The target, a DUF5133 domain-containing protein from Streptomycetaceae: MLMAHPVVLKNLIAQYEALCVLHAEEGSETVRQRMDDVAYTLCVSTGTRDLDTALAAARQQLPGARPEDGSLLTA

The starting antibody Fv: VH: QVQLVQSGAEVKKPGASVKVSCKAFGYTFTDRFMHWVRQAPGQGLEWVGWIYPSNGTTRYAQKFQGRVTMTRDTSISTAYMELSRLRSDDTAVYYCARIRGPFYYVLDSWGQGTMVTVSS VL: DIQMTQSPSSVSASVGDRVTIACQASQYIDNDLNWYQQRPGKAPQLLIYAADNLESGVPSRFSGSGSGTDFTLTINSLQPEDFATYYCQQSKRPPFTFGGGTKLEIK

Folding the sequences together gives this model.
């Protein structure tokens, strides 16, 4: 299966992480739906069937380990 | 299997600070929020706050705002809670606990607790 | 803040009894209500999440019900190992507040 470009995967992970924080703050159904949409996109973009597998697959495509201190892809 | 291992008991004087650590095993540390909950002797559970280890974002209960700092070191899968300007009513067992998943902010795994005693 | 009121504060019961513990939220929390068991000297352990879902490994004699603001934990056929304190917690929005606890004593 073809996987999306690493820059796209990095942006999807960042978007998902921001939505996690927003949901932890608000608990709203609207935010949950946005999280589901991004999770679905991650699955499609990595050729996987669930979010945990999608995140693992996407992170493997990023340069180096994914350290907290922010290893970023060059566009 | 998930395990959270906390640092040992601390005895402090009023006005000091304490920093409790919580090392995570058995899951991807950055994927789950980490919560801190305390329990004074003979009392109930009190939520202190959370940290999202992936990006370091925090939220504190208003009672602790300005005195608590939650941090993490992702290279060693460890979360920290520091409480400053300690007073006797901060005497409690402090627990770290992680959430079940992104939609279930329920605490499905707890550390063993760290007793912090504040006495003059 | 969402306040959690838990009752009774303590209950004394015999092995084999049915015990019901109530938890009430000051605001609507859908089904974002969790139950924990804390045995003396131990960390809390998750029993039930999302009002009525049993955590893996929790005996079927435990059940949860309710939605909105009123929730119950029921223990059918009480066992000696159920001697503990039980806490509800809302997980709708921070601060993620706990009920005051219910201490279950075995006669």
């Amino acid at each position: 299966m073809l996987m999306a470009h690493p820059v796209v995967l990095k942006n999807l992970i960042a978007q998902y992480e921001a939505l996690c924080v927003l949901h932890a703050e608000e608990g709203s159904e609207t935010v949950r739906q946005r999280m589901d949409d991004v999770a679905y996109t991650l699955c499609v973009s990595t050729g996987t069937r669930d979010l945990d597998t999608a995140l693992a697959a996407a992170r493997q495509q990023l340069p180096g380990a994914r350290p907290e201190d922010g290893s970023l892809l060059t566009a | 299997q998930v395990q959270l291992v906390q640092s040992g008991a601390e005895v402090k004087k009023p006005g000091a600070s304490v920093k409790v650590s919580c090392k995570a095993f058995g899951y991807t540390f950055t994927d789950r929020f980490m919560h801190w909950v305390r329990q004074a002797p003979g009392q109930g559970l009190e939520w202190v706050g959370w940290i999202y280890p992936s990006n370091g974002t925090t939220r504190y209960a208003q009672k602790f705002q300005g005195r608590v700092t939650m941090t993490r070191d992702t290279s060693i899968s460890t979360a920290y809670m520091e409480l400053s300007r300690l007073r006797s009513d901060d005497t409690a067992v402090y627990y770290c606990a992680r959430i079940r998943g992104p939609f279930y902010y329920v605490l499905d795994s707890w550390g063993q607790g760290t007793m912090v005693t504040v006495s003059s | 803040d969402i306040q959690m009121t838990q009752s009774p504060s303590s209950v004394s019961a015999s092995v084999g009894d049915r015990v019901t513990i109530a938890c009430q939220a000051s605001q609507y929390i859908d089904n974002d209500l969790n139950w924990y068991q804390q045995r003396p000297g131990k960390a809390p352990q998750l029993l039930i999440y999302a009002a009525d879902n049993l955590e893996s490994g929790v005996p079927s004699r435990f059940s949860g019900s309710g939605s909105g603001t009123d929730f119950t934990l029921t223990i059918n056929s009480l066992q000696p190992e159920d001697f503990a304190t039980y806490y509800c917690q809302q997980s709708k929005r921070p601060p993620f507040t706990f009920g005051g606890g219910t201490k279950l004593e075995i006669k």

The site is mostly helical, with a hydrophobic patch at C20, V21 and A24 and charged residues including E17, E25, D52 and R59. Binder residues are marked H: or L: for the heavy or light chain, target residues have no prefix, and numbering is sequential along each chain. However plausible, all structures and binding effects here are computed rather than measured.

## Design 1

What does H:D31H do in CDR-H1?

It comes out about level with the start in the prediction. A salt bridge to R59 gives way to a hydrogen bond with D52 and packing against D52 and L55, while H:Y52 loses V21. These changes may cancel, and the start remains the working design.

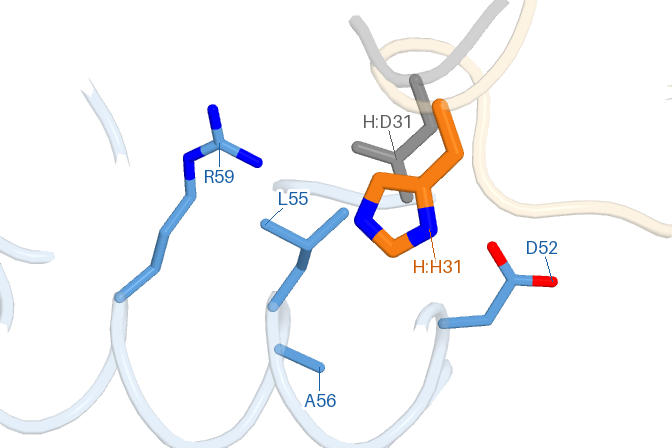
H:D31H near D52, L55, A56 and R59, with the old side chain gray, the new one orange and target residues blue. In every panel, a dashed line is a polar contact in that particular model; the discussion ignores those that don't recur across predictions.

## Design 2

How do H:Y52L and H:N55R in CDR-H2 fare with H:Y105H in CDR-H3?

They come out ahead in the prediction, and all enter the working design. H:R55 forms a salt bridge with E17, where asparagine only grazed V21. H:L52 gives up tyrosine's close fit against E17, C20 and V21, and H:H105 rests on A24 without the old hydrogen bonds to H23 and A24. Elsewhere, H:P102 meets L51, H:Y104 meets R32, and L:K92 hydrogen-bonds to the G27 backbone. No single edit can take the credit.

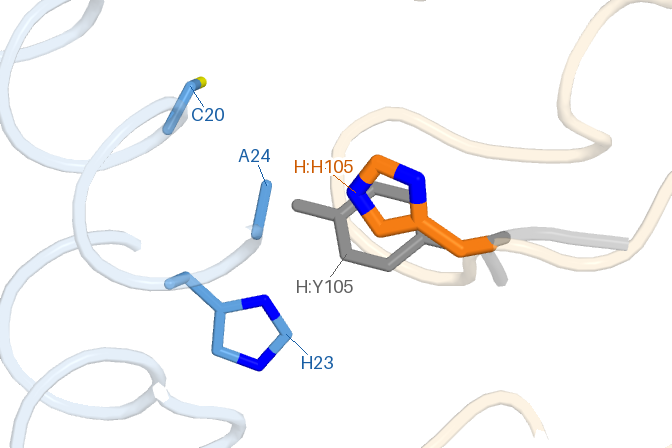
H:Y105H beside C20, H23 and A24.

## Design 3

What happens when H:G26L and H:F29Y in CDR-H1 accompany H:S54D in CDR-H2?

The prediction puts them behind the working design. H:L26 loses a faint contact with A75, and H:Y29 settles against D52. H:D54 replaces serine's hydrogen bond to E17 with a nearby like charge, and pairs with R59 as H:D31 loses that salt bridge. Repulsion from E17 is a plausible but unisolated cause.

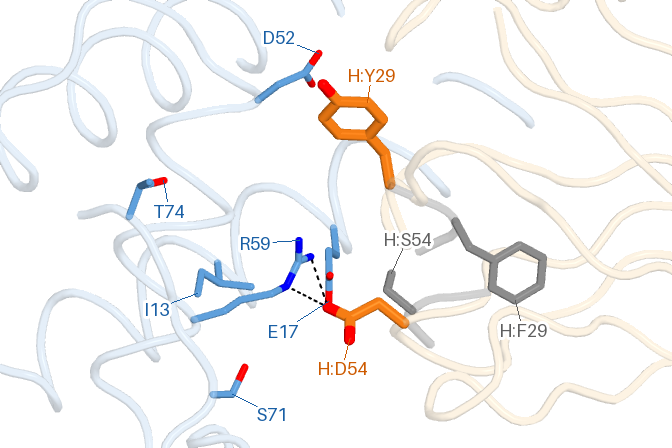
H:S54D and H:F29Y, with target residues including E17, D52 and R59.

## Design 4

Does L:R93Y in CDR-L3 make a difference?

Yes, it comes out behind in the prediction. Arginine lightly brushes A24, E25 and E26, and tyrosine only E26. Positive charge may help near these glutamates even without a salt bridge.

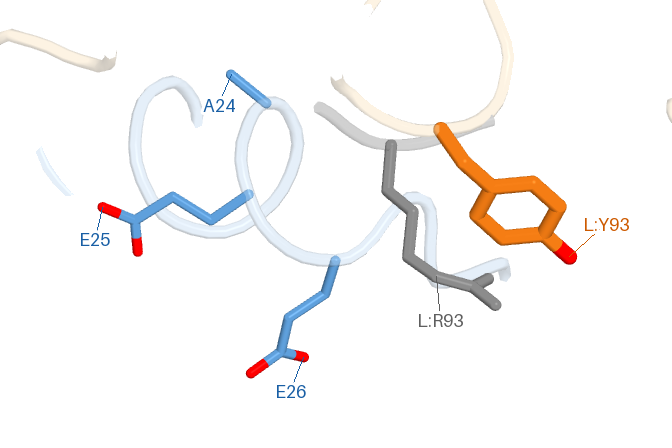
L:R93Y near A24, E25 and E26.

## Design 5

What follows from H:F103N in CDR-H3?

The predicted result is roughly a tie, so H:F103 stays. Asparagine keeps the contact with M35, but both this position and H:Y104 lose their packing against R32, which appears dispensable here.

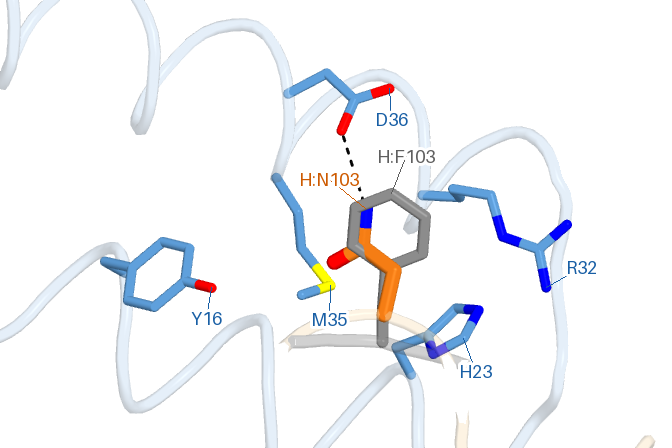
H:F103N among Y16, H23, R32, M35 and D36.

## Design 6

How does H:R59H in CDR-H2 compare?

It comes out about even in the prediction and is not kept. Arginine's salt bridge and packing with E25 dwindle to a glancing touch. Perhaps water competes well for these charges, leaving the pair little net value.

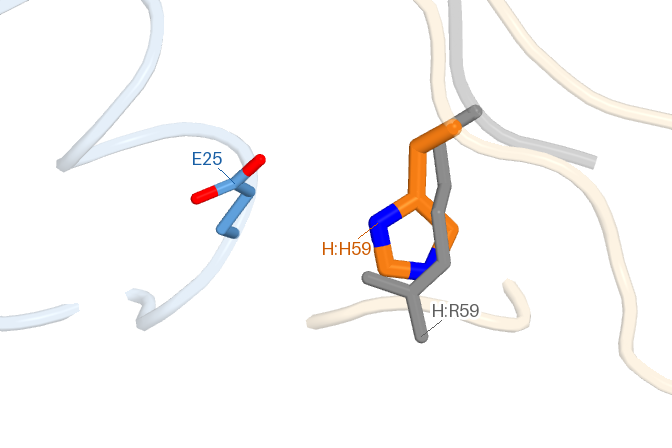
H:R59H beside E25.

## Design 7

What comes of combining H:S54Y, H:P102D and H:F103Y?

This design falls far behind in the prediction. The original residues hydrogen-bond to E17, lie against L51, and contact R32 and M35, respectively. The variant cannot be placed reliably on the target, so there are no new contacts to explain the loss.

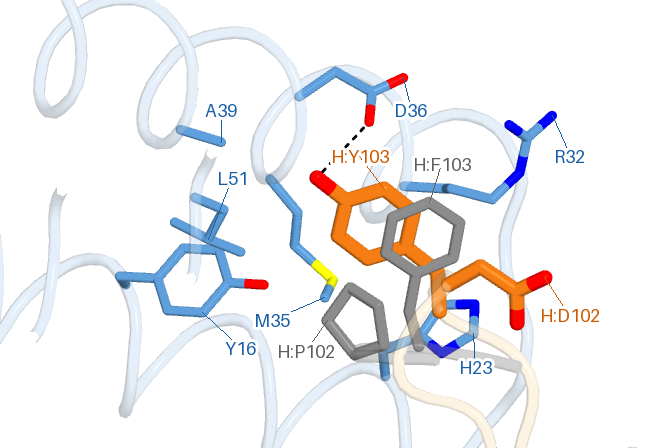
H:F103Y and H:P102D, with target residues including R32, M35 and L51.

## Design 8

Where does H:T30P in CDR-H1 land?

It comes out ahead in the prediction and joins the working design. Threonine skims R59 and D69, while proline makes no lasting target contact, so contacts do not explain the gain. Proline's restricted backbone might steady the loop.

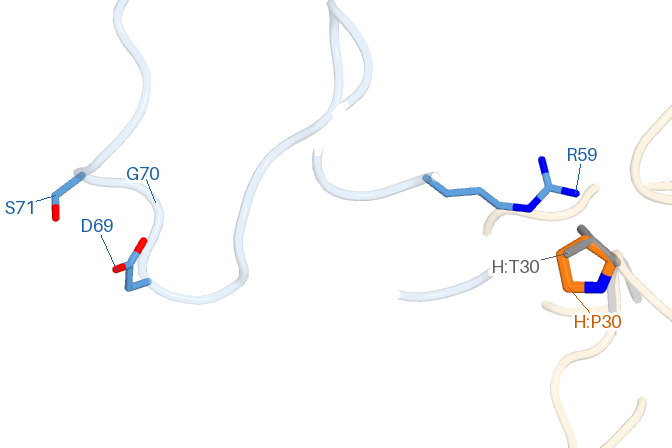
H:T30P with R59, D69, G70 and S71.

## Design 9

What is the effect of H:F33W in CDR-H1?

The prediction leaves it far behind. Phenylalanine sits against C20 and A24, whereas tryptophan yields no dependable bound arrangement. The larger ring may not fit against the helix.

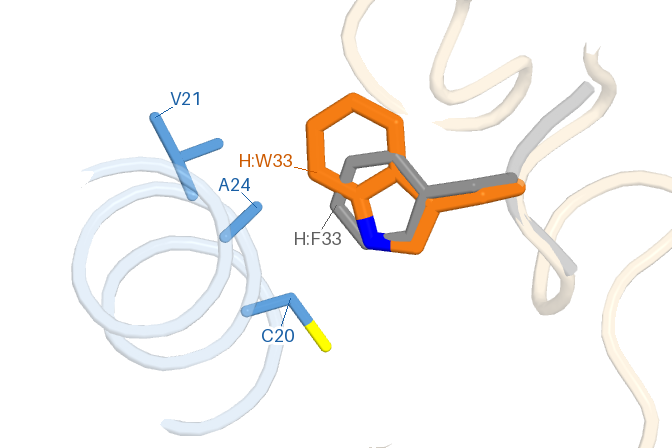
H:F33W beside C20, V21 and A24.

## Design 10

How does H:D31I perform with L:K92Y and L:R93K?

Together they come out far behind in the prediction. H:I31 retains contact with L55 but cannot form the R59 salt bridge. L:Y92 drops the G27 hydrogen bond, and L:K93 loses arginine's light contacts. A backbone hydrogen bond from H:F103 to H23 also goes. These polar losses may outweigh new packing by H:P30 on R59 and H:P102 on Y16, though no edit can be singled out.

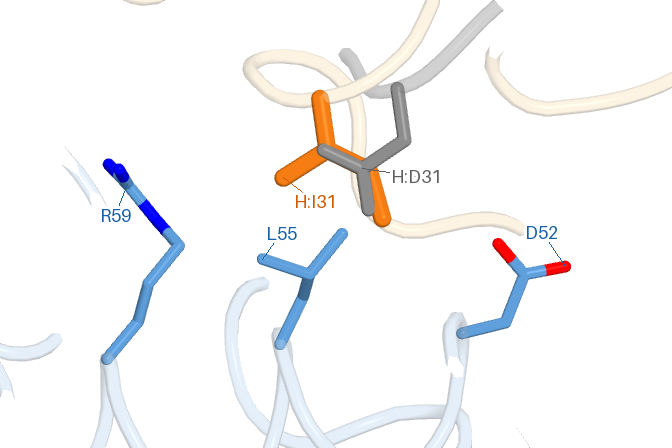
H:D31I near D52, L55 and R59.

## Design 11

Does H:T57N in CDR-H2 change anything?

It comes out behind in the prediction. Both side chains touch V21, but H:D31 now lies near the like-charged E17. That repulsion may matter, or threonine's methyl group may suit valine better than an amide does.

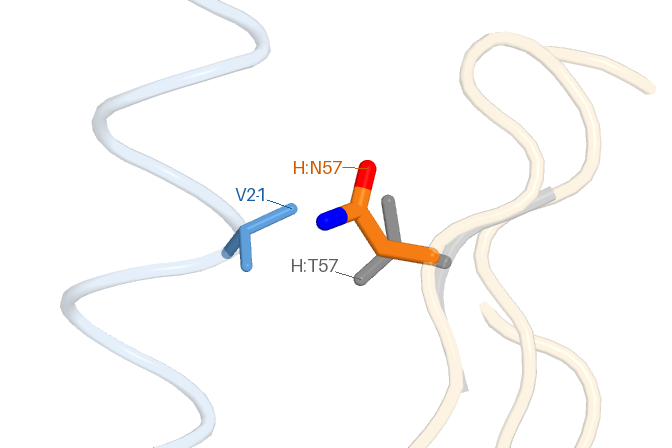
H:T57N beside V21.

## Design 12

What does H:S54Y do by itself?

It falls behind the working design in the prediction. Tyrosine lies against I13, E17 and R59 but forfeits serine's hydrogen bond to E17, and H:W50 loses E25. A small, neutral hydrogen-bond donor seems to suit this spot.

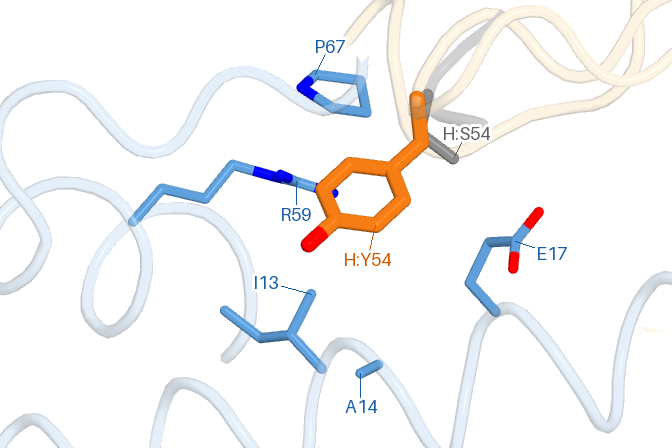
H:S54Y among I13, A14, E17, R59 and P67.

## Design 13

How does H:R55S fare?

The prediction has it about level, and arginine stays. In the working design at this point, H:R55 leans on E17 without a salt bridge. Serine hardly reaches E17 and H:W50 loses E25, but H:L52 and H:S54 close in on E17, possibly compensating.

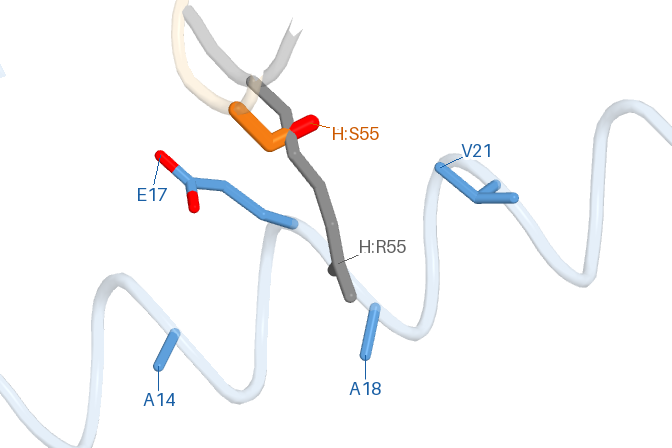
H:R55S near A14, E17, A18 and V21.

## Design 14

What happens with L:F96Y in CDR-L3?

It comes out behind in the prediction. Where phenylalanine only grazes A24, tyrosine hydrogen-bonds to its backbone, but L:K92 loses its bond to G27. Accommodating the hydroxyl may shift the loop unfavorably.

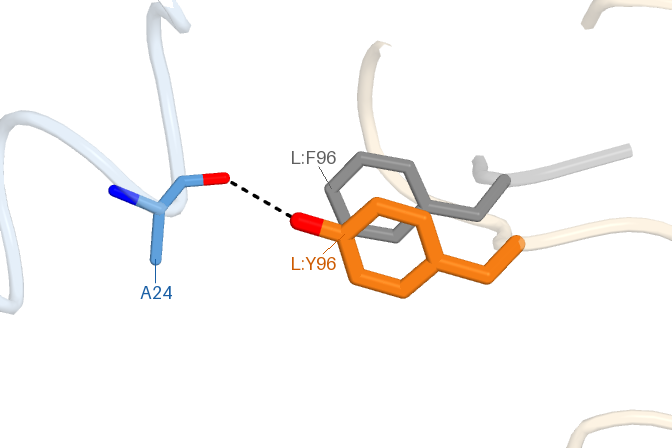
L:F96Y beside A24.

## Design 15

Where does H:F33Y stand?

It lands far behind in the prediction. Phenylalanine's fit against C20 and A24 is replaced by no trustworthy placement. Since tryptophan behaves likewise, this patch probably tolerates little extra bulk or polarity.

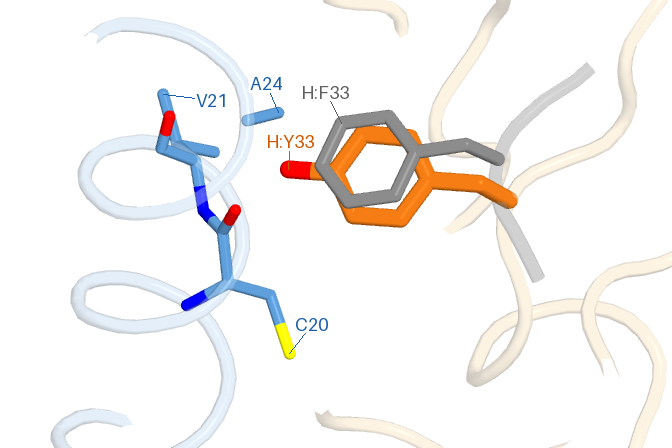
H:F33Y near C20, V21 and A24.

## Design 16

What about H:L52Y, which restores the starting residue?

It comes out ahead in the prediction and is carried forward. Tyrosine covers E17, C20 and V21, which leucine scarcely reaches, and H:R55 regains its E17 salt bridge. This apparently outweighs H:D31 approaching the like-charged D52, and suggests that design 2 advances despite its leucine.

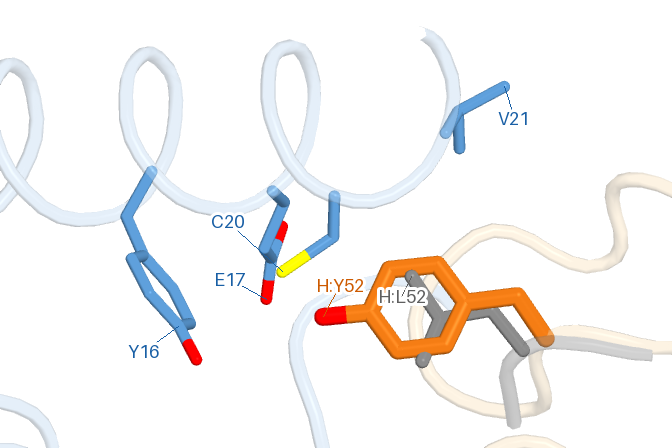
H:L52Y with Y16, E17, C20 and V21.

## Design 17

How does H:H105R compare?

It comes out roughly even in the prediction, so histidine stays. Arginine exchanges packing on A24 for contact with H23 and a hydrogen bond to its backbone. V21 passes from H:T57 to H:F33, H:P102 reaches Y16, and L:K92 pairs with E26, all without a clear net benefit.

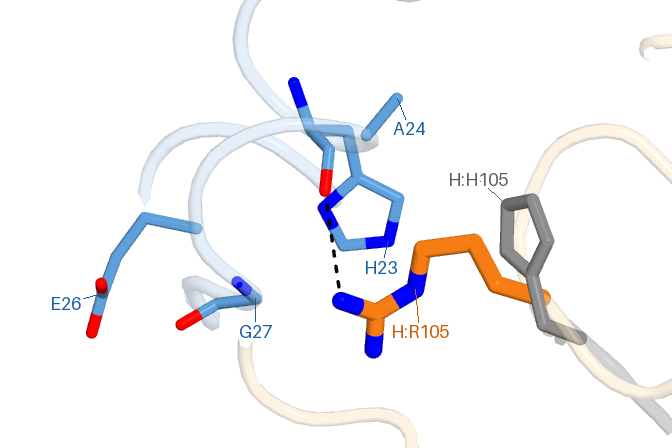
H:H105R near H23, A24, E26 and G27.

## The overall result

Which design leads?

Design 16, which carries H:T30P, H:N55R and H:Y105H, comes out far ahead of the start in the prediction and has a confidently modelled interface.

Its sequence: VH: QVQLVQSGAEVKKPGASVKVSCKAFGYTFPDRFMHWVRQAPGQGLEWVGWIYPSRGTTRYAQKFQGRVTMTRDTSISTAYMELSRLRSDDTAVYYCARIRGPFYHVLDSWGQGTMVTVSS VL: DIQMTQSPSSVSASVGDRVTIACQASQYIDNDLNWYQQRPGKAPQLLIYAADNLESGVPSRFSGSGSGTDFTLTINSLQPEDFATYYCQQSKRPPFTFGGGTKLEIK

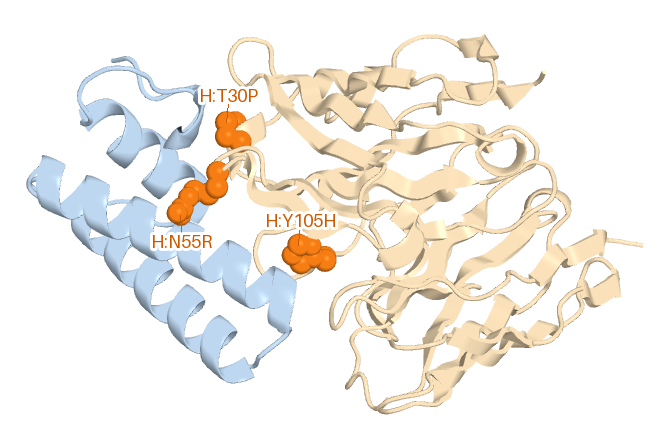
The final complex, with the target pale blue, the binder pale orange and side chains that differ from the start as orange spheres.

What does this target want from a binder?

The predictions favor closely fitted aromatic rings over C20, V21 and A24, specifically H:F33 and H:Y52, with threonine at H:57 beside V21. They favor the small donor H:S54 facing E17, arginine at L:93 near E25 and E26, and proline at H:30, perhaps for loop shape.

Around this core, the modelled interface sets H:W50 against A24 and E25, pairs H:R32 with D52 and H:D31 with R59, and bonds L:K92 to the G27 backbone. Positions H:31, H:55, H:59, H:103 and H:105 each accept an alternative with little predicted change.

The predictions argue against larger or more polar rings at H:33, a bulky or possibly an acidic residue at H:54, and an added hydroxyl at L:96. A new contact needs to be weighed against whatever it displaces.